A protein surface that mixes exposed backbone, greasy side chains and charges of both signs poses an awkward problem: a binder has to cover the nonpolar parts without stranding the polar groups between them. The DUF371 domain-containing protein from Ignisphaera aggregans presented such a site, built mostly of strands, and the binder was a nanobody. All structures and binding outcomes described here came from calculation, with no laboratory measurement behind them.

Target sequence: MPQQIHVEAYERLTARGHENIRALHRTTFELTKDSDVAIQGDCILGVKLDRAVADLSQEFRSAIKRDTAIVIIVLEVENLSDVVLARGSSRLTLEDHRRVVVRRSRFVGGETLAIESNKAARDIDRRLIEKLRSRDAEILVHIYVLDLGDVSTPTGLEGINLVKKL

Starting nanobody: QVQLQESGGGLVQAGGSLRLSCAASGSGFSSYTMGWYRQAPGKQREFVAISPRSLLAAAGSVKGRFTISRDNAKNTVYLQMNSLEPEDTAVYYCNVDYRGVEYWGQGTQVTVSA

The two are predicted to dock like this:
Amino acid sequence: MPQQIHVEAYERLTARGHENIRALHRTTFELTKDSDVAIQGDCILGVKLDRAVADLSQEFRSAIKRDTAIVIIVLEVENLSDVVLARGSSRLTLEDHRRVVVRRSRFVGGETLAIESNKAARDIDRRLIEKLRSRDAEILVHIYVLDLGDVSTPTGLEGINLVKKL
Amino acid sequence: QVQLQESGGGLVQAGGSLRLSCAASGSGFSSYTMGWYRQAPGKQREFVAISPRSLLAAAGSVKGRFTISRDNAKNTVYLQMNSLEPEDTAVYYCNVDYRGVEYWGQGTQVTVSA
Repeated sequence: MPQQIHVEAYERLTARGHENIRALHRTTFELTKDSDVAIQGDCILGVKLDRAVADLSQEFRSAIKRDTAIVIIVLEVENLSDVVLARGSSRLTLEDHRRVVVRRSRFVGGETLAIESNKAARDIDRRLIEKLRSRDAEILVHIYVLDLGDVSTPTGLEGINLVKKL
Repeated sequence: QVQLQESGGGLVQAGGSLRLSCAASGSGFSSYTMGWYRQAPGKQREFVAISPRSLLAAAGSVKGRFTISRDNAKNTVYLQMNSLEPEDTAVYYCNVDYRGVEYWGQGTQVTVSA
């Protein structure tokens, strides 16, 4: 029987593609409720986002606002996916109502979902980015929050490996 | 449109078990994200378990007691609930997402008496 993993919290977000998505930013990626992509928006992976960081559940906010939080983000477009590993932080505020930003750095703004990410916009699978260059494209974002104590056990390590194989 | 048929709720004494089922209509079921949420009176809906494709994930609060499984041939997701406690009393909702379109069941009442 497949093993069940345990996570501290889960959120699912949806956004749309746009013909101007470039995804070339070296240090962040972003989803936004805005409907358009300006030329400076090379961190944007999706527009018309359904829920921003301020809209996340209290359960999720409690889980990710910890220095021991490990964040796994799975980006899914049709049959393609890409996995991002990052960290939560007790410094997260999750107060911005329009954006979700993931950062390679440790910087925290009001829009920041996760920090110390292993991927920014330019690191996302380019085949996935090409599919996002259409206004009809949709991106599904799965966000799992685990705790460091959980991943340091054999069961926790198996859970991370299972998510990576998606 | 995806249609969902939930079943398996009811009244049970503490320590008992229930199995919830949710059958989804439509094709492409291996790509569905299927799962369970619950909402107790006066509380926000909370995550219980989710299965995107073959991954099985459940909330830490139900660790060791609740198990999610899915049968892609029957387009059905299950929630096996063991060692039920009064605080598990809630309306349980089936949730399905397919390519960014979200569907919710009507909910099934689970009541756990002391």

Residues are numbered sequentially along each chain, not by an antibody scheme. In the starting model, the nanobody's Leu56, Ala58 and Gly60 paired backbone to backbone with the target's Ile5 and Val7. From CDR3, Asp97 and Glu102 formed salt bridges with target Arg12, while Arg53 in CDR2 formed one with target Glu76. Each mutant was compared with its parent, the best design up to that point.

P52D, in CDR2, sent computed binding up sharply. The proline had only grazed the target's His142 and Tyr144, whereas the aspartate rested against His142 and hydrogen-bonded to Tyr144. The binder's Thr33, Arg53 and Ala57 also gained contacts. Together these gains apparently outweighed the placement of a negative charge near target Glu76, and the mutant became the parent.

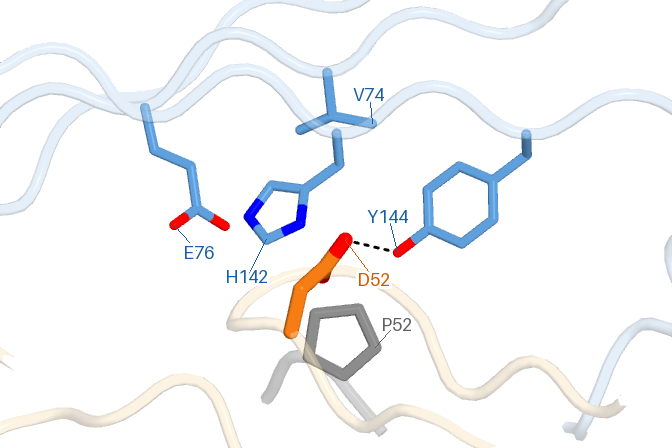
P52D near target Glu76, His142 and Tyr144, with the old side chain in gray, the new one in orange and target residues in blue. Each close-up shows one of several predicted models, with close polar atoms joined by dashes; the description keeps to bonds found in a majority of the models.

With G100I, in CDR3, predicted affinity was lower. The glycine backbone had hydrogen-bonded to target Glu138; isoleucine instead leaned on Glu138 and Thr14. The neighboring Arg99 gained a salt bridge to Glu138, but the binder's Thr33 and Arg53 lost their contacts with target Arg12 and Asn79, so the exchange seems not to have paid.

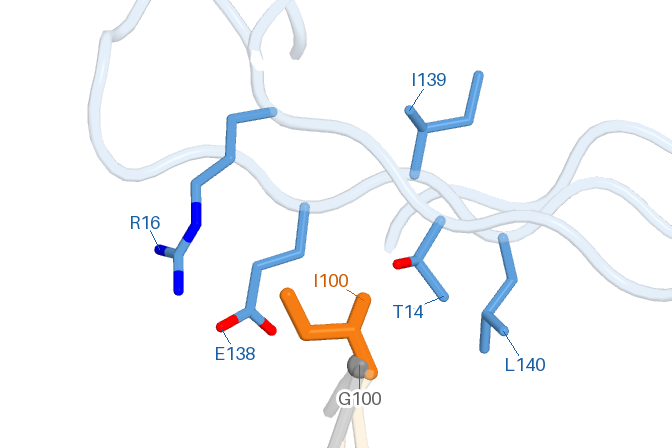
G100I beside target Thr14, Glu138 and Leu140.

D97V, also in CDR3, drove computed binding far down. Valine kept the aspartate's contacts with target Arg12 and Leu140 but could not form its salt bridge to Arg12, a likely cost. Thr33 slipped off Arg12 too, and the binder's Arg53 let go of target Glu78 and Asn79.

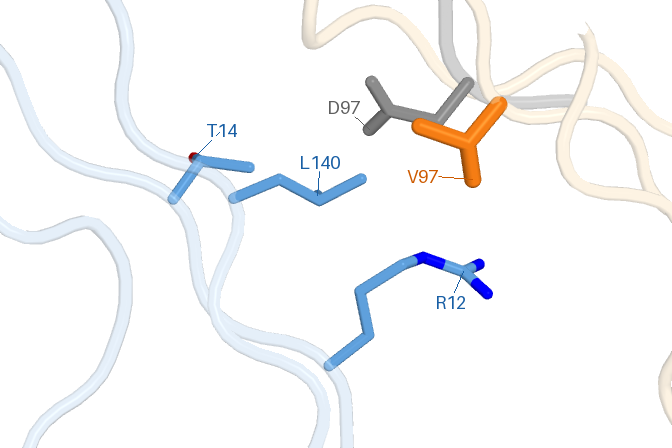
D97V with target Arg12, Thr14 and Leu140.

Reversing a charge with D52K left predicted affinity much lower. Lysine made a salt bridge to target Glu76 and still touched His142, but the hydrogen bond to Tyr144 vanished, as did the binder's Thr33 contacts with Arg12 and His142. A short side chain that fitted evidently mattered more than a complementary charge.

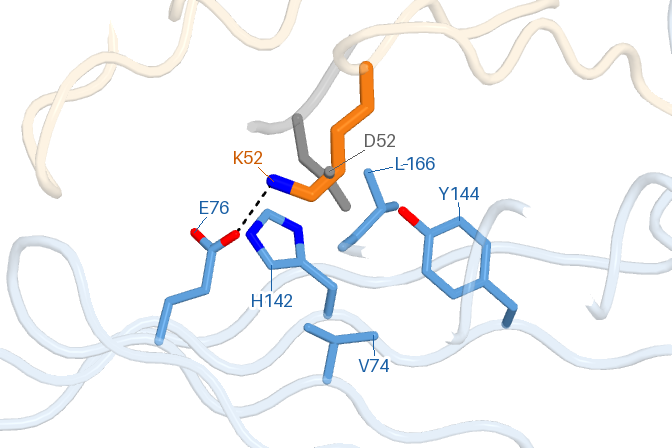
D52K among target Glu76, His142 and Tyr144.

Computed binding went down steeply with D97L. Like valine, leucine touched target Arg12 and Leu140 without a salt bridge, and the same Thr33 and Arg53 contacts disappeared from the binder. In this parent, extra hydrocarbon appeared to be no substitute for the charge.

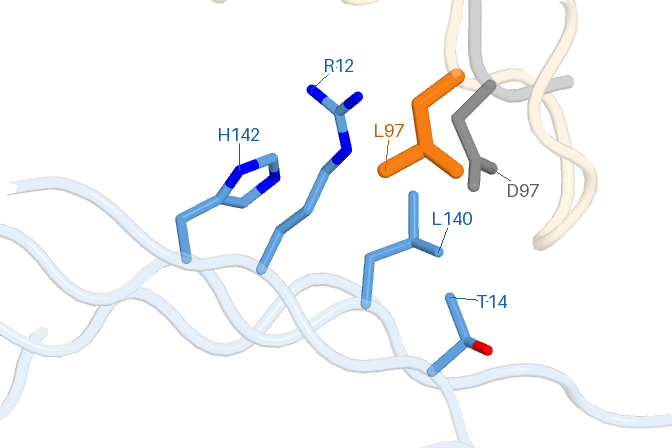
D97L next to target Arg12, Leu140 and His142.

The next mutant combined R53Q, D97V and G100I, and its predicted affinity was higher. In CDR2, Gln53 retained the arginine's hydrogen bond to the backbone of target Glu78 and its contact with Asn79, while also settling against Glu76 and hydrogen-bonding to it through backbone. The adjacent Ser54 now reached target Val74 and Ser81. Val97 and Ile100 behaved much as they had separately, and the Arg99 salt bridge to target Glu138 returned.

Since both CDR3 mutations had been unfavorable alone, R53Q is a tempting explanation, but it was never tested by itself and the benefit may have depended on the combination. All three mutations passed into the new parent.

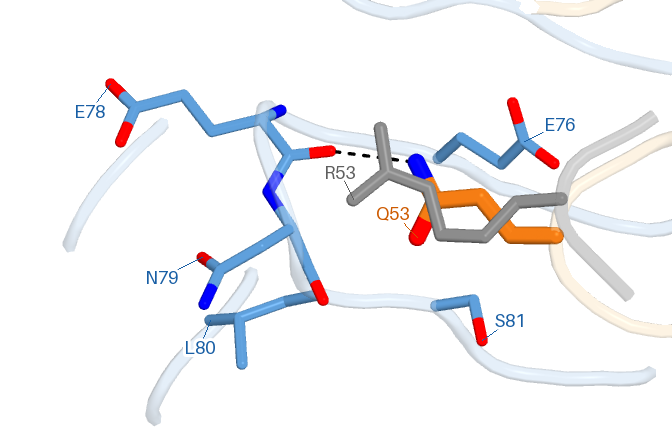
R53Q alongside target Glu76, Glu78, Asn79 and Ser81.

Q53G, I100G and E102S together brought computed binding far down. They removed side chains that had engaged the target's Glu76 to Asn79 stretch, its Thr14 and Glu138, and its Arg12, respectively. The mutant could not be placed reliably on the target, so there were no new contacts to interpret and no single mutation could be blamed.

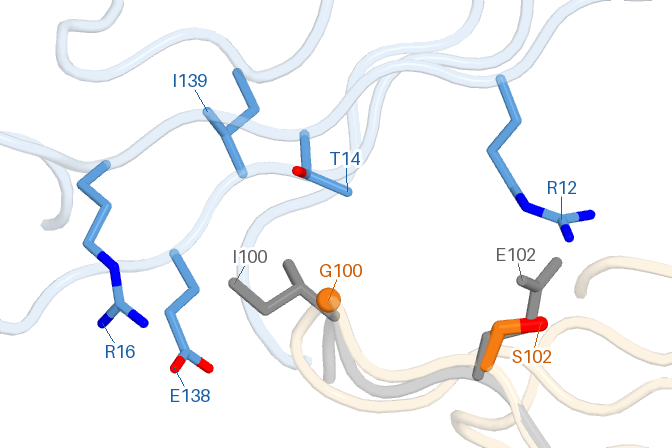
I100G and E102S, overlaid on the parent's pose, near target Arg12, Thr14 and Glu138.

Predicted affinity was higher after S54V, in CDR2. Serine had touched target Val74 and hydrogen-bonded to Ser81. Valine gave up that bond but nestled against both Val74 and Val83, and the binder's Leu56 gained contact with target Pro2. A small nonpolar side chain plausibly suited these two valines better than a hydroxyl did. This mutant became the parent.

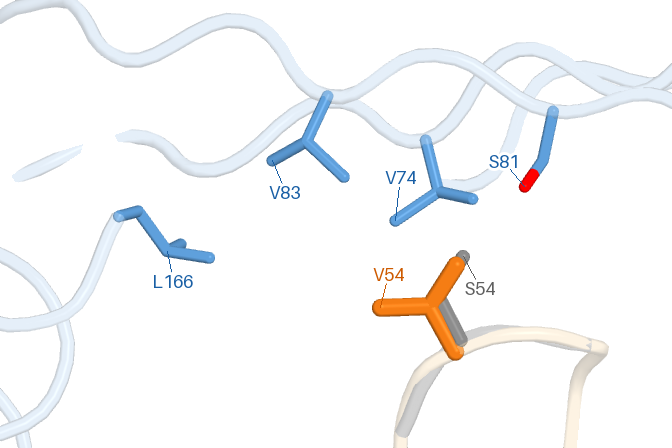
S54V facing target Val74, Ser81 and Val83.

V97R made computed binding go down. Valine had lain against target Arg12 and Leu140; arginine kept the Leu140 contact but brought its positive charge close to Arg12. Repulsion was the probable cause.

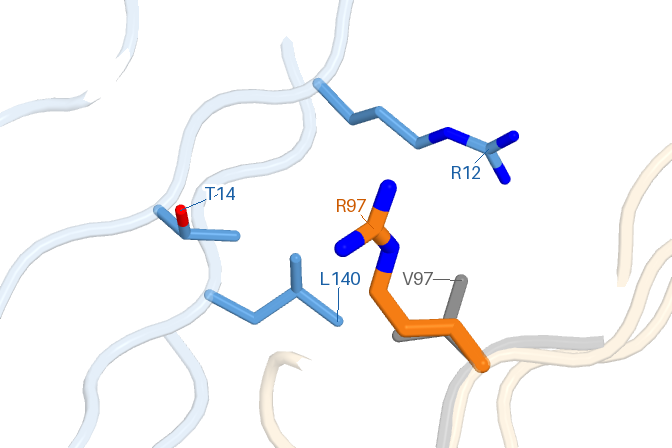
V97R near target Arg12, Thr14 and Leu140.

For V54N, predicted affinity was lower. Asparagine restored a hydrogen bond to target Ser81 and touched Val83 and Leu166, but it lost Val74, and the binder's Leu56 left Pro2. As with serine, bonding to Ser81 seemed to be worth less than covering the valine pair.

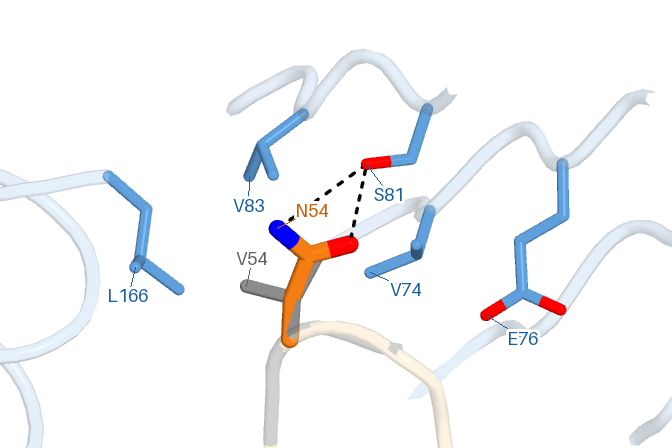
V54N amid target Val74, Ser81, Val83 and Leu166.

When V54I, L56P and I100H were made together, computed binding fell a long way. Ile54 still met target Val74 and Val83 and added Ser81, Pro56 retained leucine's contacts and backbone bond to target Ile5, and His100 stayed against target Thr14 and Glu138. The visible loss was the binder's Arg99 separating from Glu138. These contacts did not readily explain so large a drop or single out a mutation.

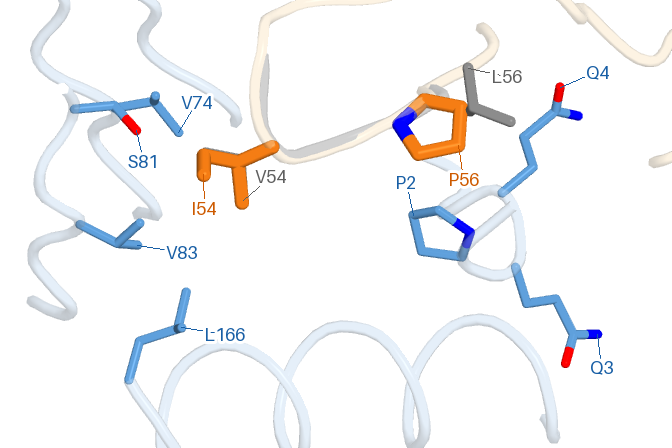
V54I and L56P with target Pro2, Gln4, Val74 and Val83.

D52Y gave a much lower predicted affinity. Tyrosine removed the like-charge pairing with target Glu76 and contacted Val74, Glu76 and His142, but it made no hydrogen bond to Tyr144. The binder's Ile50 also lost Tyr144, and Gln53 lost Glu76. The ring may have displaced its neighbors, and the result again pointed to the value of aspartate's compact fit.

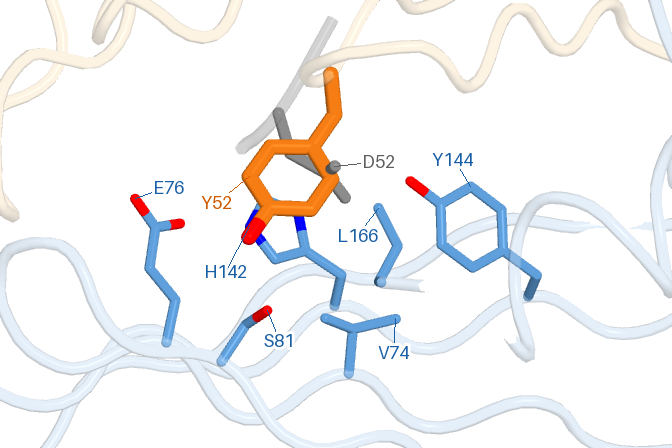
D52Y among target Val74, Glu76, His142 and Tyr144.

Computed binding dropped heavily with the CDR2 mutations V54Y, L56V and A57Q. In the parent, these positions had covered the target's Val74 and Val83, Pro2 and Gln4, and Ile5 and Tyr144, respectively. Larger side chains at 54 and 57 could have caused crowding, but with no trustworthy model of the complex that remained a guess.

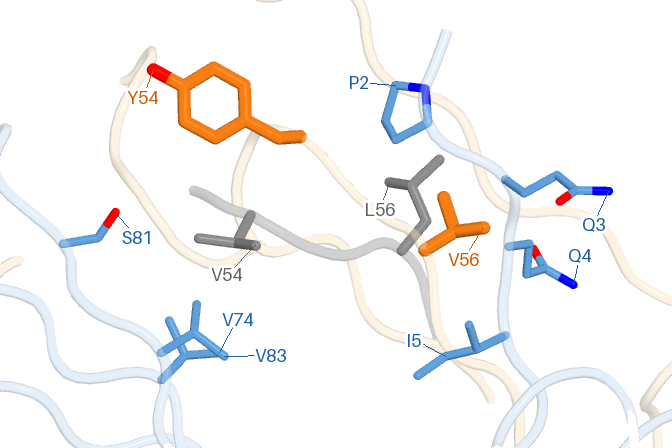
V54Y and L56V, superimposed on the parent's pose, near target Pro2, Gln4, Val74 and Val83.

E102K, in CDR3, made predicted affinity far lower. Glutamate had formed a salt bridge with target Arg12, which lysine scarcely reached, and the binder's Gln53 lost its backbone hydrogen bond to target Glu76. With valine at 97, the mutation left Arg12 without an acidic partner, which probably accounted for much of the decline.

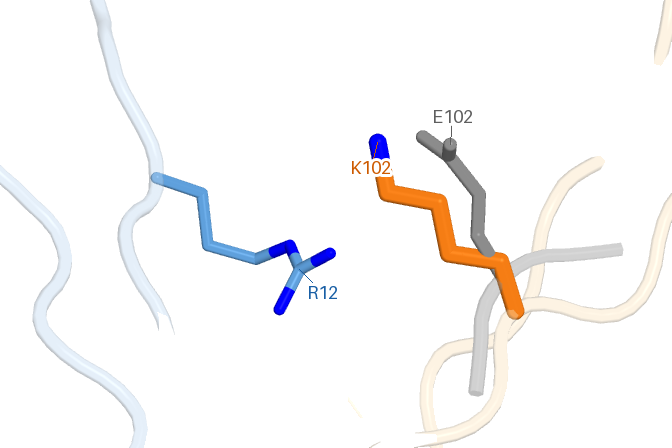
E102K and target Arg12.

L55F, in CDR2, left computed binding essentially unchanged. Leucine had touched the target's Val74, Tyr144 and Leu162; phenylalanine kept Val74 and traded the others for Ile5, Ile72, Val83 and Val163. One hydrophobic arrangement seemed as good as the other, and the parent was retained.

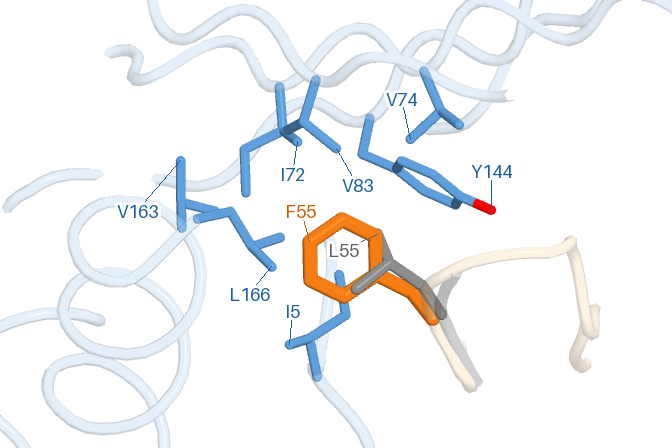
L55F surrounded by target Ile5, Ile72, Val74, Val83 and Tyr144.

The best design overall was therefore the S54V mutant, carrying P52D, R53Q, S54V, D97V and G100I. Its interface was modelled with confidence, and its predicted affinity was far higher than that of the starting nanobody.

Final nanobody: QVQLQESGGGLVQAGGSLRLSCAASGSGFSSYTMGWYRQAPGKQREFVAISDQVLLAAAGSVKGRFTISRDNAKNTVYLQMNSLEPEDTAVYYCNVVYRIVEYWGQGTQVTVSA

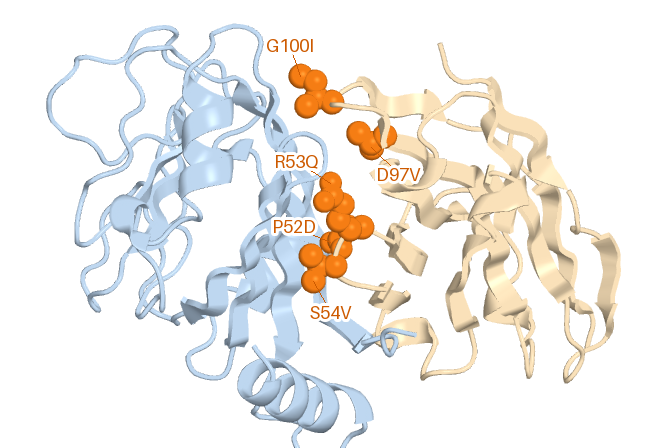
The final complex, with the target in pale blue, the binder in pale orange and side chains that differ from the start as orange spheres.

For this target, the predictions favored a binder that kept its backbone pairing with target Ile5 and Val7 and fitted CDR2 closely alongside. Binder position 52 did best as aspartate, bonded to target Tyr144, despite the nearby Glu76. Position 54 favored a small hydrophobe over target Val74 and Val83, and 55 accepted leucine or phenylalanine. Gln53, Val97 and Ile100 were supported only as a set, accompanied by a salt bridge from Arg99 to target Glu138.

Target Arg12 appeared to need an acidic partner, supplied by Glu102; giving up the one at 97 was tolerated only in that combined mutant and its descendants. The predictions argued against positive charge at 97 or 102, long or bulky side chains at 52, and polar ones at 54.